The target was a Caulobacter toxin of the RelE/ParE family, from a type II toxin-antitoxin system: MQRRPRGFFKSSARPDPSTVPPRFVTTAKAEADLRDIFRQVVSDNGLSAASSVLRRLEAALPNLAAFPHLGRATRRGARVHSVKPWIIVYRPISGGVEVLRVLDGRRDLDALIGKKT

The starting binder was a 118-residue nanobody, numbered here sequentially along its chain: EVQLQESGGGLVQAGGSLRLSCAASGSSFSDNYMGWYRQAPGKQREVVAVISDGGSAMYVDSVKGRFTISRDNAKNTVYLQMNSLKPEDTAVYYCNVLNRYPYAPGEWGKGTLVTVSS

Folding the sequences together gives this model.
């Protein structure tokens, strides 16, 4: 797999909508999920491990913003992308993605995202 | 937008102490987790300590018992008290906000240099 960061590095004198890098935004729920993950990993494995987990999750976001359909579709409008053991639940938006949730992939995703039981 | 200014670095002999300060400007300081990070020459920036919005401190093993992170929400300031300094602690030290993702542009400050001589 070759990665070409087309949207990350283009630039010169003045901004122009066609050269604006893809962006990502997080919902309040996704931010709370990230804080919960951080605290749990600190408790289980220490601060350095928790920082590494956040760095890995953060590193995935530019790729999703550049290629919004990279993740697998699971519901109308929602897509998932794995950063094991975590699952980023997101949707494409104009110019990038919106991160909706970050969930533990070892738990039942259907129960967590409101799928019928 | 949060702007961060680190200060308090300097040259100190091994065994000495320094106190770093991080003044934050912008809204909602008291709602954010704050962290101290460091970058030694030729190495990646690494986390050193984090303090929660409620004041709970977390440390990497290499600094436990020697470093103390604290915050003063009235002054929008985070501190790192560094005792029993070792040459291995030599680095540029940065503070940053942990709670907001993705990071806003310009969240990293210029840092403050700590040099520990043997």
């Amino acid at each position: 797999m070759q990665r070409r960061p087309r949207g990350f590095f283009k630039s010169s004198a003045r901004p122009d909508p066609s050269t604006v890098p893809p962006r990502f935004v997080t919902t309040a729920k996704a931010e709370a999920d990230l804080r919960d993950i951080f605290r749990q990993v600190v408790s289980d494995n220490g601060l350095s491990a928790a920082s590494s987990v956040l760095r890995r999750l953060e590193a995935a976001l530019p790729n999703l913003a550049a290629f919004p359909h990279l993740g697998r579709a699971t519901r109308r409008g929602a897509r998932v992308h794995s950063v094991k053991p975590w699952i980023i639940v997101y949707r494409p938006i104009s110019g990038g993605v919106e991160v909706l949730r970050v969930l533990d992939g070892r738990r039942d995703l259907d129960a967590l995202i409101g799928k019928k039981t | 937008e949060v702007q961060l200014q680190e200060s308090g670095g300097g040259l100190v002999q091994a065994g000495g102490s320094l106190r770093l300060s991080c003044a934050a400007s912008g809204s909602s300081f008291s709602d954010n987790y704050m962290g101290w990070y460091r970058q030694a020459p030729g190495k990646q920036r690494e986390v050193v300590a984090v303090i929660s919005d409620g004041g709970s401190a977390m440390y990497v093993d290499s600094v436990k018992g020697r470093f103390t992170i604290s915050r003063d929400n009235a002054k929008n300031t985070v501190y790192l008290q560094m005792n029993s300094l070792k040459p291995e602690d030599t680095a540029v030290y940065y503070c940053n906000v942990l709670n907001r993702y993705p990071y806003a542009p310009g969240e990293w400050g210029k840092g403050t240099l700590v040099t520990v001589s043997s």

The site was a largely helical surface where the toxin's hydrophobic Phe38, Val42, Leu47 and Leu54 lay among charged side chains. Binder Tyr33 in CDR1, Val50 and Met58 in CDR2, and Leu98 in CDR3 gathered around target Phe38, while framework Val47 and Val60 rested against target Leu47. All structures and binding effects described here were predicted by computation, and none was measured in an experiment. Every replacement was made in the binder, and each candidate was built on and compared with the incumbent, the best design up to that point.

The first candidate, Tyr33Val/Tyr59Pro/Tyr101Leu/Pro102Arg, was predicted to destabilize the complex severely. Binder Tyr33 had lain against target Phe38 and hydrogen-bonded to target Arg39, and valine offered neither its reach nor its hydroxyl. The other replaced residues had only grazed the toxin. The candidate could not be placed reliably, so the cause remained uncertain.

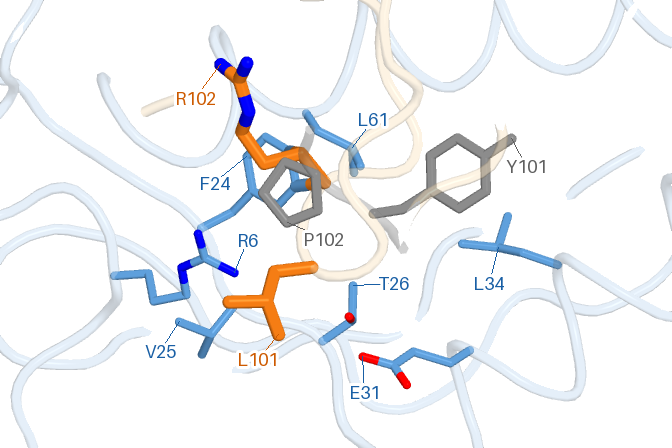
Tyr101Leu and Pro102Arg are shown near target Val25, Thr26 and Glu31, with old side chains gray, new ones orange and target residues blue. Here and below, any dashes link polar atoms that lie close in one sampled model; the text goes by what most predictions agree on, which may be fewer bonds.

Tyr33Val/Val50Tyr was also predicted to be very harmful. It shrank one neighbor of target Phe38 and enlarged another, binder Val50, which had also met target Leu47. No dependable binding mode emerged, suggesting that a ring at position 50 could not stand in for the one removed from position 33.

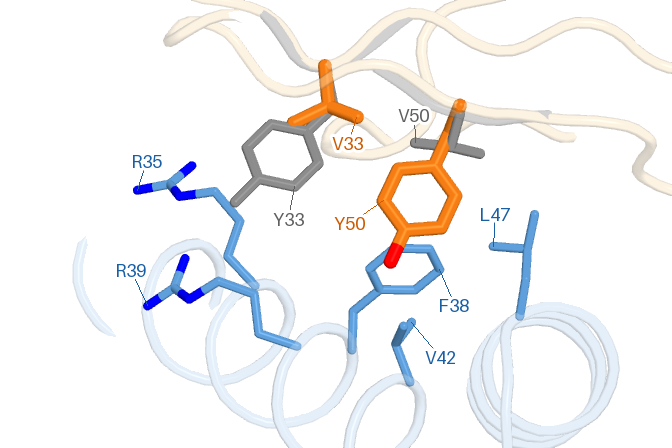
Val50Tyr and Tyr33Val are overlaid on the incumbent's pose beside target Phe38, Arg39 and Leu47.

For Tyr33Leu/Val50Ala/Tyr59Gly/Tyr103Leu, the prediction was strong destabilization. The replacements trimmed the side chains around target Phe38 and removed the binder ring that had leaned on target Glu58. Leucine and alanine preserved nonpolar character but perhaps not the necessary shape, although there was no trustworthy structure to confirm this.

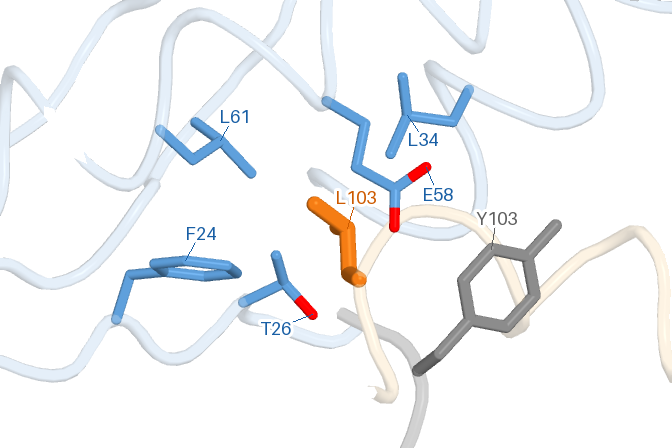
Tyr103Leu is superimposed on the incumbent's pose near target Phe24, Glu58 and Leu61.

Tyr33Phe/Tyr59Gln/Tyr101Phe/Pro102Thr was predicted to do considerable harm. Phenylalanine retained the ring at binder position 33 but lacked the hydroxyl for bonding to target Arg39, and losing proline may have loosened CDR3. With the binder's placement unresolved, neither effect could be separated from the accompanying changes.

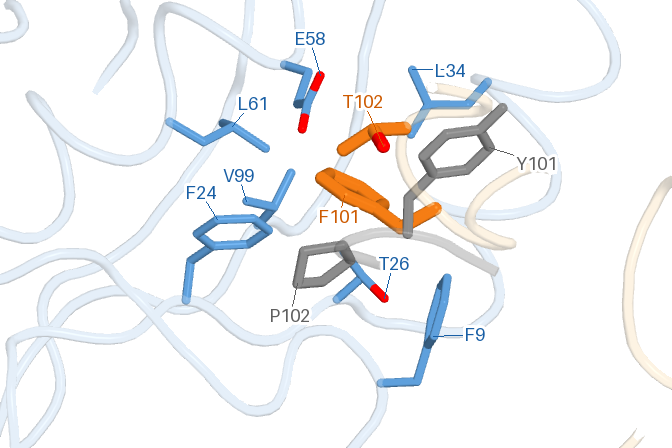
Tyr101Phe and Pro102Thr appear with target Phe24, Thr26, Leu34 and Leu61.

The next candidate, Asn32Asp/Tyr33Asp/Met58Glu/Tyr101Gly, was predicted to destabilize the complex greatly. Binder Met58 had covered the patch formed by target Phe38, Val42 and Leu47. Carboxylates there and at position 33 would have had to shed water to lie against hydrocarbon, a plausible reason why no convincing arrangement was found.

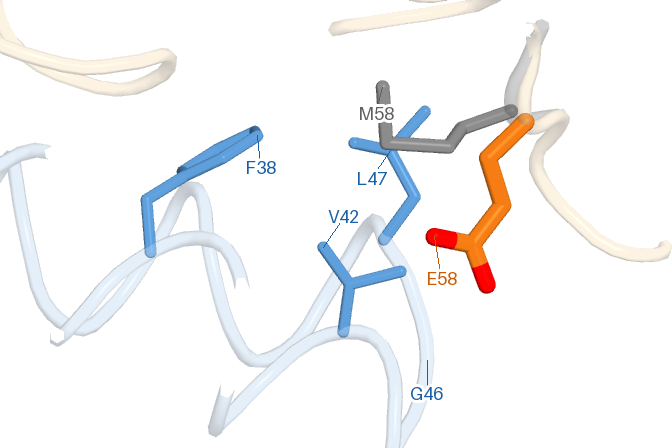
Met58Glu is laid over the incumbent's pose against target Phe38, Val42 and Leu47.

Severe harm was likewise predicted for Tyr33Phe/Leu98Gln/Tyr101Thr/Pro102Glu. Binder Leu98 had nestled against target Phe38 and Leu54, whose side chains offered a glutamine amide no conventional hydrogen-bond partner. That mismatch may have compounded the loss of the binder's Tyr33 hydroxyl, but the new contacts could not be established.

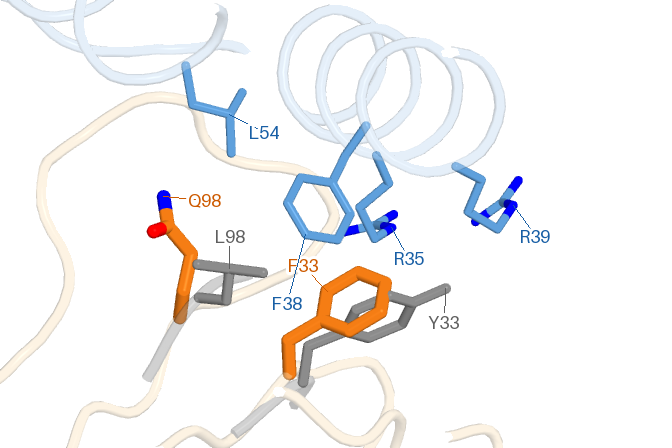
Tyr33Phe and Leu98Gln are mapped onto the incumbent's pose with target Phe38, Arg39 and Leu54.

Tyr33His/Tyr101Ile/Pro102Arg/Tyr103His was predicted to be strongly destabilizing. Smaller, more polar histidines took the place of the tyrosines that had met target Phe38 and Glu58. The added arginine might in principle have paired with a target glutamate, but the model settled on no clear orientation.

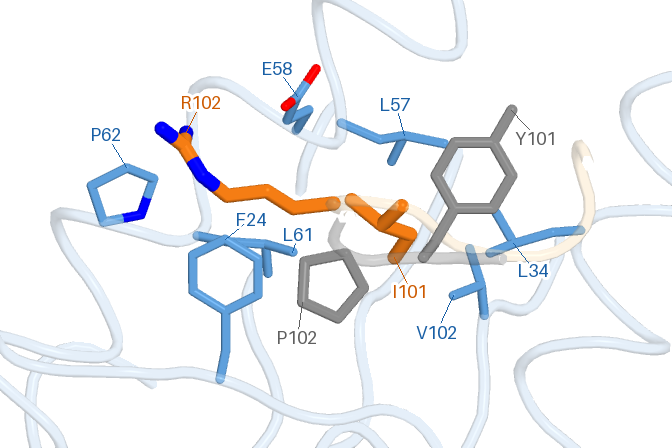
Tyr101Ile and Pro102Arg are drawn among target Phe24, Leu34, Glu58 and Leu61.

Met58Phe/Ala104Leu was predicted to be harmless, though without benefit. In a shifted pose, binder Phe58 covered target Phe38, Val42 and Leu47 as methionine had, and binder Leu104 reached target Glu58, where alanine had made no lasting contact. The hydrophobic patch apparently accepted an aromatic side chain, but the starting design remained the incumbent.

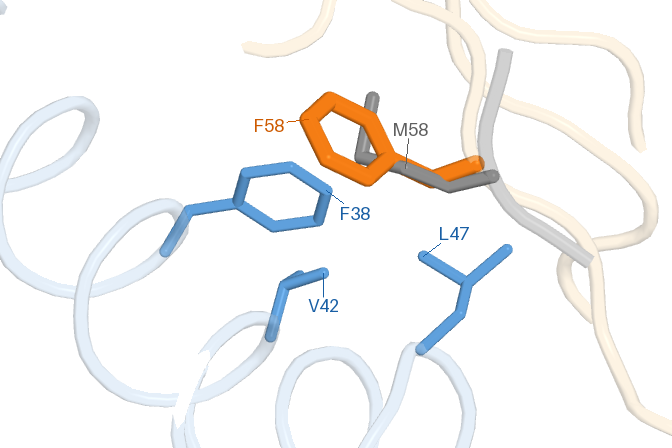
Met58Phe is shown with target Phe38, Val42 and Leu47.

Tyr33Asp/Met58Glu/Arg100Asn/Gly106Asp left the predicted stability about unchanged. The binder, however, sat in a different pose. Its Asp33 hydrogen-bonded to target His81, its Glu58 lay against target Phe67 and His69 and bonded to the latter's backbone, and its Asn100 made backbone hydrogen bonds to target Ala59 and Asn63. The tie therefore gave no evidence that the original patch tolerated acids, and the candidate was not retained.

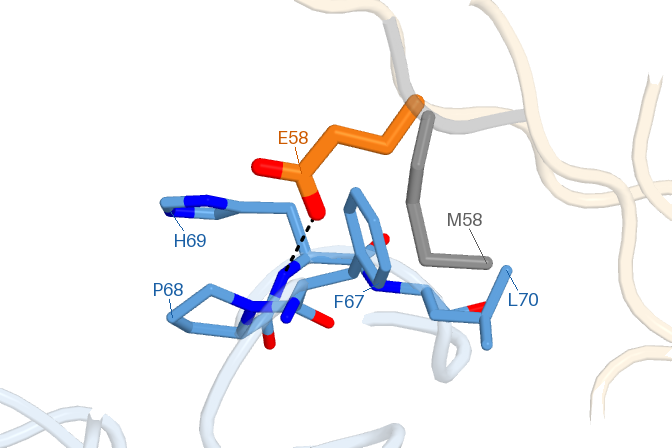
Met58Glu appears near target Phe67 and His69, with the old binder laid onto the new pose.

Met58Phe/Tyr103Arg was predicted to be harmful. Binder Tyr103 had rested on target Glu58, and although arginine offered the complementary charge, no well-defined complex resulted. Since Met58Phe had been tolerated earlier, suspicion fell on Tyr103Arg, with the caveat that Ala104Leu was now absent.

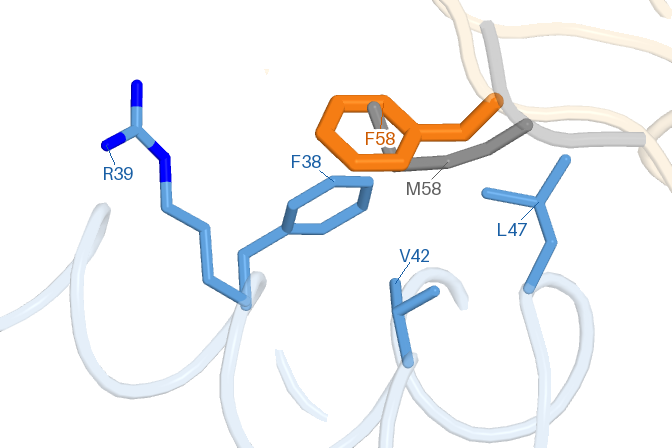
Met58Phe is seen beside target Phe38, Arg39, Val42 and Leu47.

A large destabilization was predicted for Tyr59Phe/Leu98Trp/Tyr101Asn/Tyr103Arg. Tryptophan may have been too bulky for the place binder Leu98 had occupied beside target Phe38 and Leu54. The suspect arginine was also present, however, and the geometry was too uncertain to apportion blame.

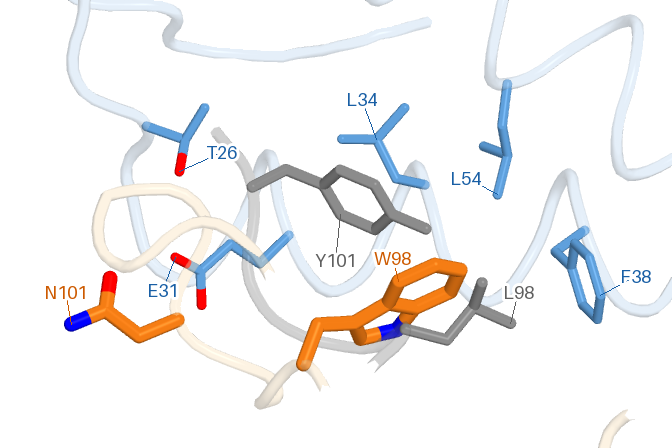
Leu98Trp and Tyr101Asn are overlaid on the incumbent's pose near target Glu31, Phe38 and Leu54.

Val50Ile/Leu98Ser/Tyr101Pro/Tyr103Gln was predicted to be highly harmful. Serine withdrew nonpolar surface from target Phe38 and Leu54, proline constrained the CDR3 backbone, and glutamine removed the ring beside target Glu58. Any of these could have contributed to the lack of a credible docking arrangement.

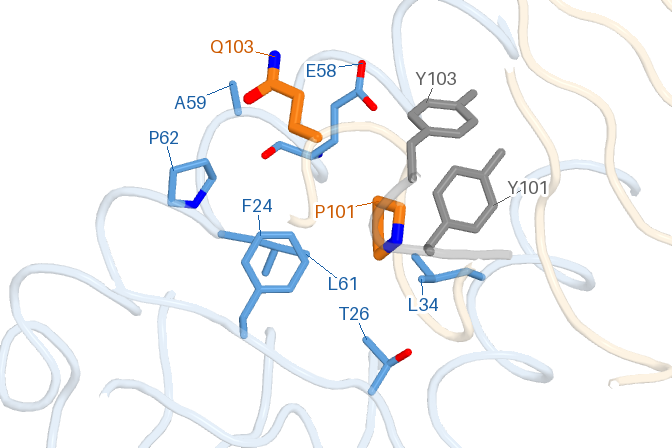
Tyr101Pro and Tyr103Gln are pictured with target Phe24, Thr26, Glu58 and Leu61.

Met58Phe/Tyr59Phe/Ala104Leu/Glu107Phe was predicted to stabilize the complex, and it became the incumbent. Binder Phe58 lay on target Val42 and Leu47, while binder Leu104 reached target Phe24, Glu58 and Pro62, supplying surface that alanine had lacked. The binder's unchanged Tyr101 also gained contact with target Glu58. Because Met58Phe/Ala104Leu alone had been neutral, Tyr59Phe, Glu107Phe or both appeared to matter. Their own contacts did not explain why: Phe59 merely brushed target Leu47, and Phe107 had no persistent partner.

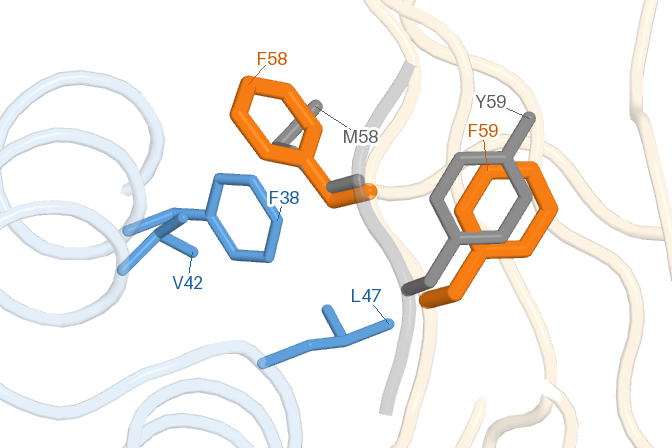
Met58Phe and Tyr59Phe are displayed with target Phe38, Val42 and Leu47.

On this background, Asp31Glu/Phe58Leu/Phe59Val/Tyr101Gly was predicted to be very harmful. Binder Tyr101, initially peripheral, had come to lie against target Phe24, Thr26, Glu58 and Leu61, with a hydrogen bond to Thr26. Glycine erased that side chain and added flexibility. This was a likely source of harm, though it was not isolated and the candidate could not be positioned with confidence.

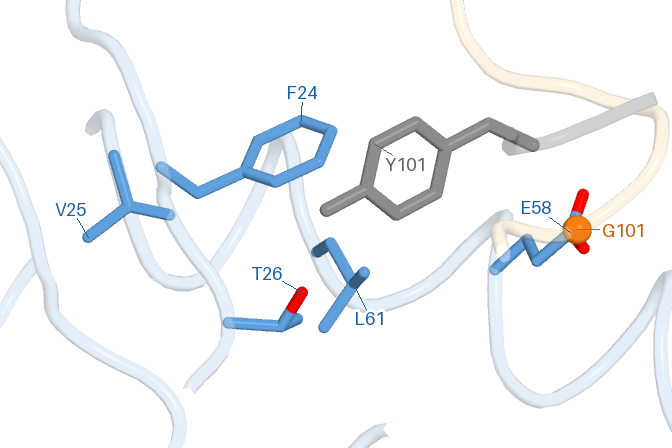
Tyr101Gly is superimposed on the incumbent's pose among target Phe24, Thr26, Glu58 and Leu61.

Ser52Thr/Pro105Lys was predicted to be helpful, and both replacements were carried forward. Neither original residue had held a steady contact; afterward binder Thr52 only skimmed target Arg39, and Lys105 still had no partner. The gains appeared elsewhere, as binder Tyr101 met target Leu34 and binder Leu104 met target Leu61. Removing proline may have let CDR3 settle onto these leucines, but the two replacements were not examined separately.

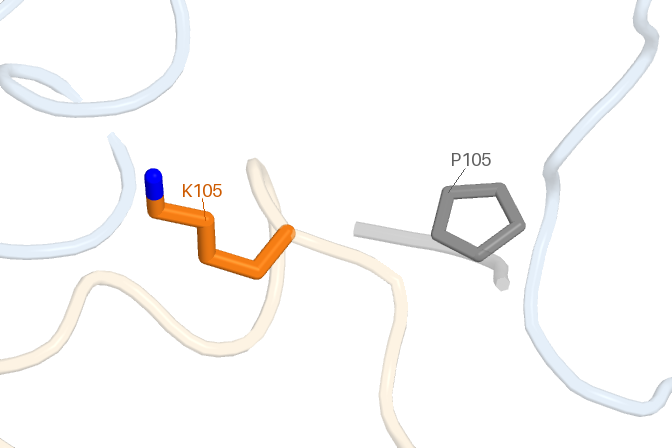
Pro105Lys is shown with the old binder laid onto the new pose and no target residue near enough to draw.

Tyr33His/Val50Thr/Pro102Glu/Tyr103Phe was predicted to destabilize the new incumbent's complex sharply. Binder Tyr103 had contacted target Arg55 and Glu58, and phenylalanine could not reproduce its side-chain hydrogen bond to Arg55. The candidate also put an acid near target Glu58 and more polar groups beside target Phe38. Without a reliable structure, each remained only a possible cause.

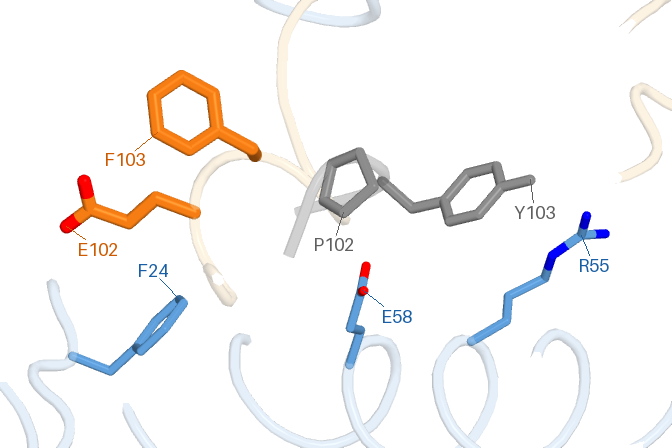
Tyr103Phe and Pro102Glu are laid over the incumbent's pose with target Phe24, Arg55 and Glu58.

The pair Tyr33Trp/Gly106Thr was predicted to be harmful. Binder Trp33 lay against target Arg35, Phe38 and Arg39 but lost tyrosine's hydrogen bond to Arg39, and binder Thr106 found no steady partner. As the pose shifted, binder Tyr101 left target Phe24 and Thr26, and binder Tyr103 ceased to rest on target Arg55. A new contact between binder Pro102 and target Phe24 apparently did not compensate.

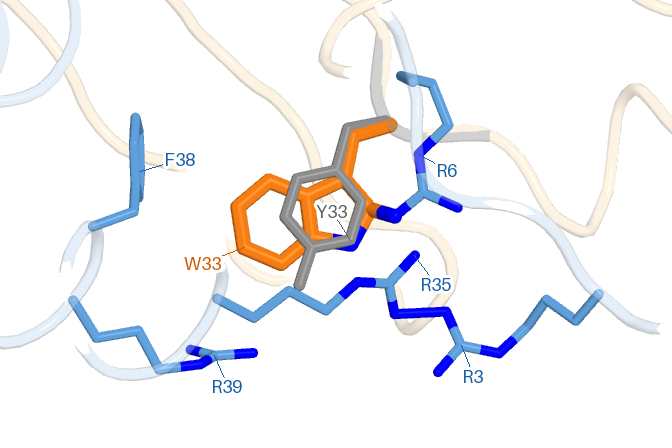
Tyr33Trp appears beside target Arg35, Phe38 and Arg39, with the old binder overlaid on the new pose.

Destabilization was also predicted for Val50Gly/Phe59Tyr/Asn99Trp/Tyr101Trp. Both indoles found partners in a shifted pose: binder Trp99 spread over target Glu31, Leu34, Arg35 and Phe38, and binder Trp101 reached a surface including target Leu34, Leu57 and Leu61. Yet glycine surrendered valine's packing against target Phe38 and Leu47, binder Phe58 lost a contact with target Phe38, and binder Leu98 parted from target Leu54. These central losses seemingly outweighed the added surface.

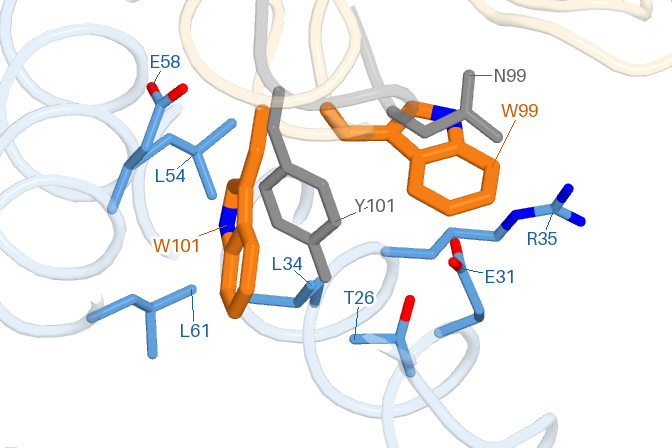
Tyr101Trp and Asn99Trp are drawn with target Glu31, Leu34, Arg35 and Leu61.

Asp31Ile/Tyr33Trp/Arg100Leu/Gly106Thr was predicted to stabilize the complex greatly, and it displaced the incumbent. Binder Arg100 had lacked a steady contact, whereas Leu100 lay against target Leu34 and Arg35 and hydrogen-bonded through its backbone to target Thr26. In the shifted pose, binder Trp33 spanned target Arg35, Phe38 and Leu54, binder Thr106 bonded to target Glu58 through both backbone and side chain, and binder Asp53 formed a salt bridge with target Arg35. In exchange, binder Val50 and Leu98 left target Phe38, and binder Tyr101 traded target Phe24 for Thr27.

Since Tyr33Trp/Gly106Thr alone had been predicted to harm the same incumbent, the reversal depended on adding Asp31Ile/Arg100Leu. Leucine offered the more direct explanation, putting hydrocarbon where a positive charge would have faced target Arg35. Binder Ile31 touched target Glu31 and Arg35 only lightly, but its contribution could not be excluded.

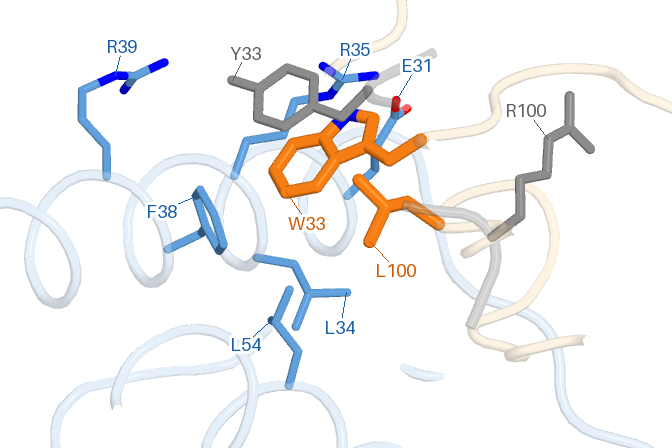
Tyr33Trp and Arg100Leu are shown among target Leu34, Arg35, Phe38 and Leu54.

This candidate was the best overall, with a confidently modelled interface and a complex predicted to be far more stable than the starting one. It combined its own replacements with the inherited Met58Phe/Tyr59Phe/Ala104Leu/Glu107Phe and Ser52Thr/Pro105Lys.

Its sequence was: EVQLQESGGGLVQAGGSLRLSCAASGSSFSINWMGWYRQAPGKQREVVAVITDGGSAFFVDSVKGRFTISRDNAKNTVYLQMNSLKPEDTAVYYCNVLNLYPYLKTFWGKGTLVTVSS

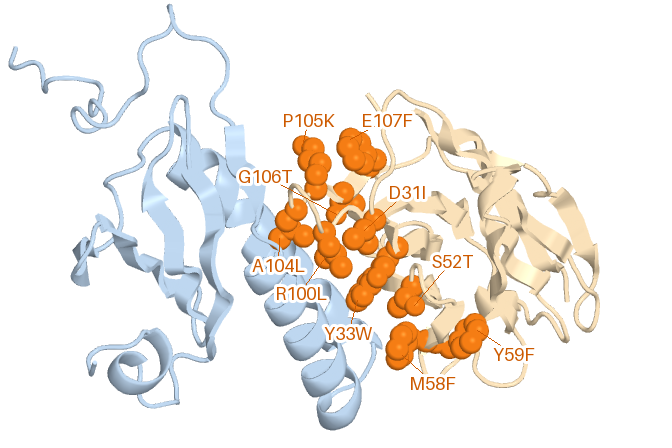
The whole final complex is shown with the target pale blue, the binder pale orange and side chains that differ from the start as orange spheres.

Taken together, the predictions favored nonpolar cover for two regions of the toxin. Around target Phe38, Val42, Leu47 and Leu54, this came from aromatic residues at binder positions 33 and 58, supported by valines at 47, 50 and 60. Around target Leu34, Leu57 and Leu61, it came from binder leucines at 100 and 104, with tyrosines at 101 and 103 extending the cover along the target's strand. Polar interactions completed the fit: the backbone of binder Leu100 and Pro102 engaged target Thr26, an acid at binder position 53 met target Arg35, and a hydroxyl at binder position 106 met target Glu58.

The predictions generally disfavored combinations that placed small or polar residues against the target's Phe38 patch, or that stripped the rings from binder positions 101 and 103, although these replacements were never assessed singly. Nor did they reward bulk or complementary charge automatically. Tryptophan at binder position 33 was favored only in company with Ile31 and Leu100, in a pose that engaged the target's helices and strand together.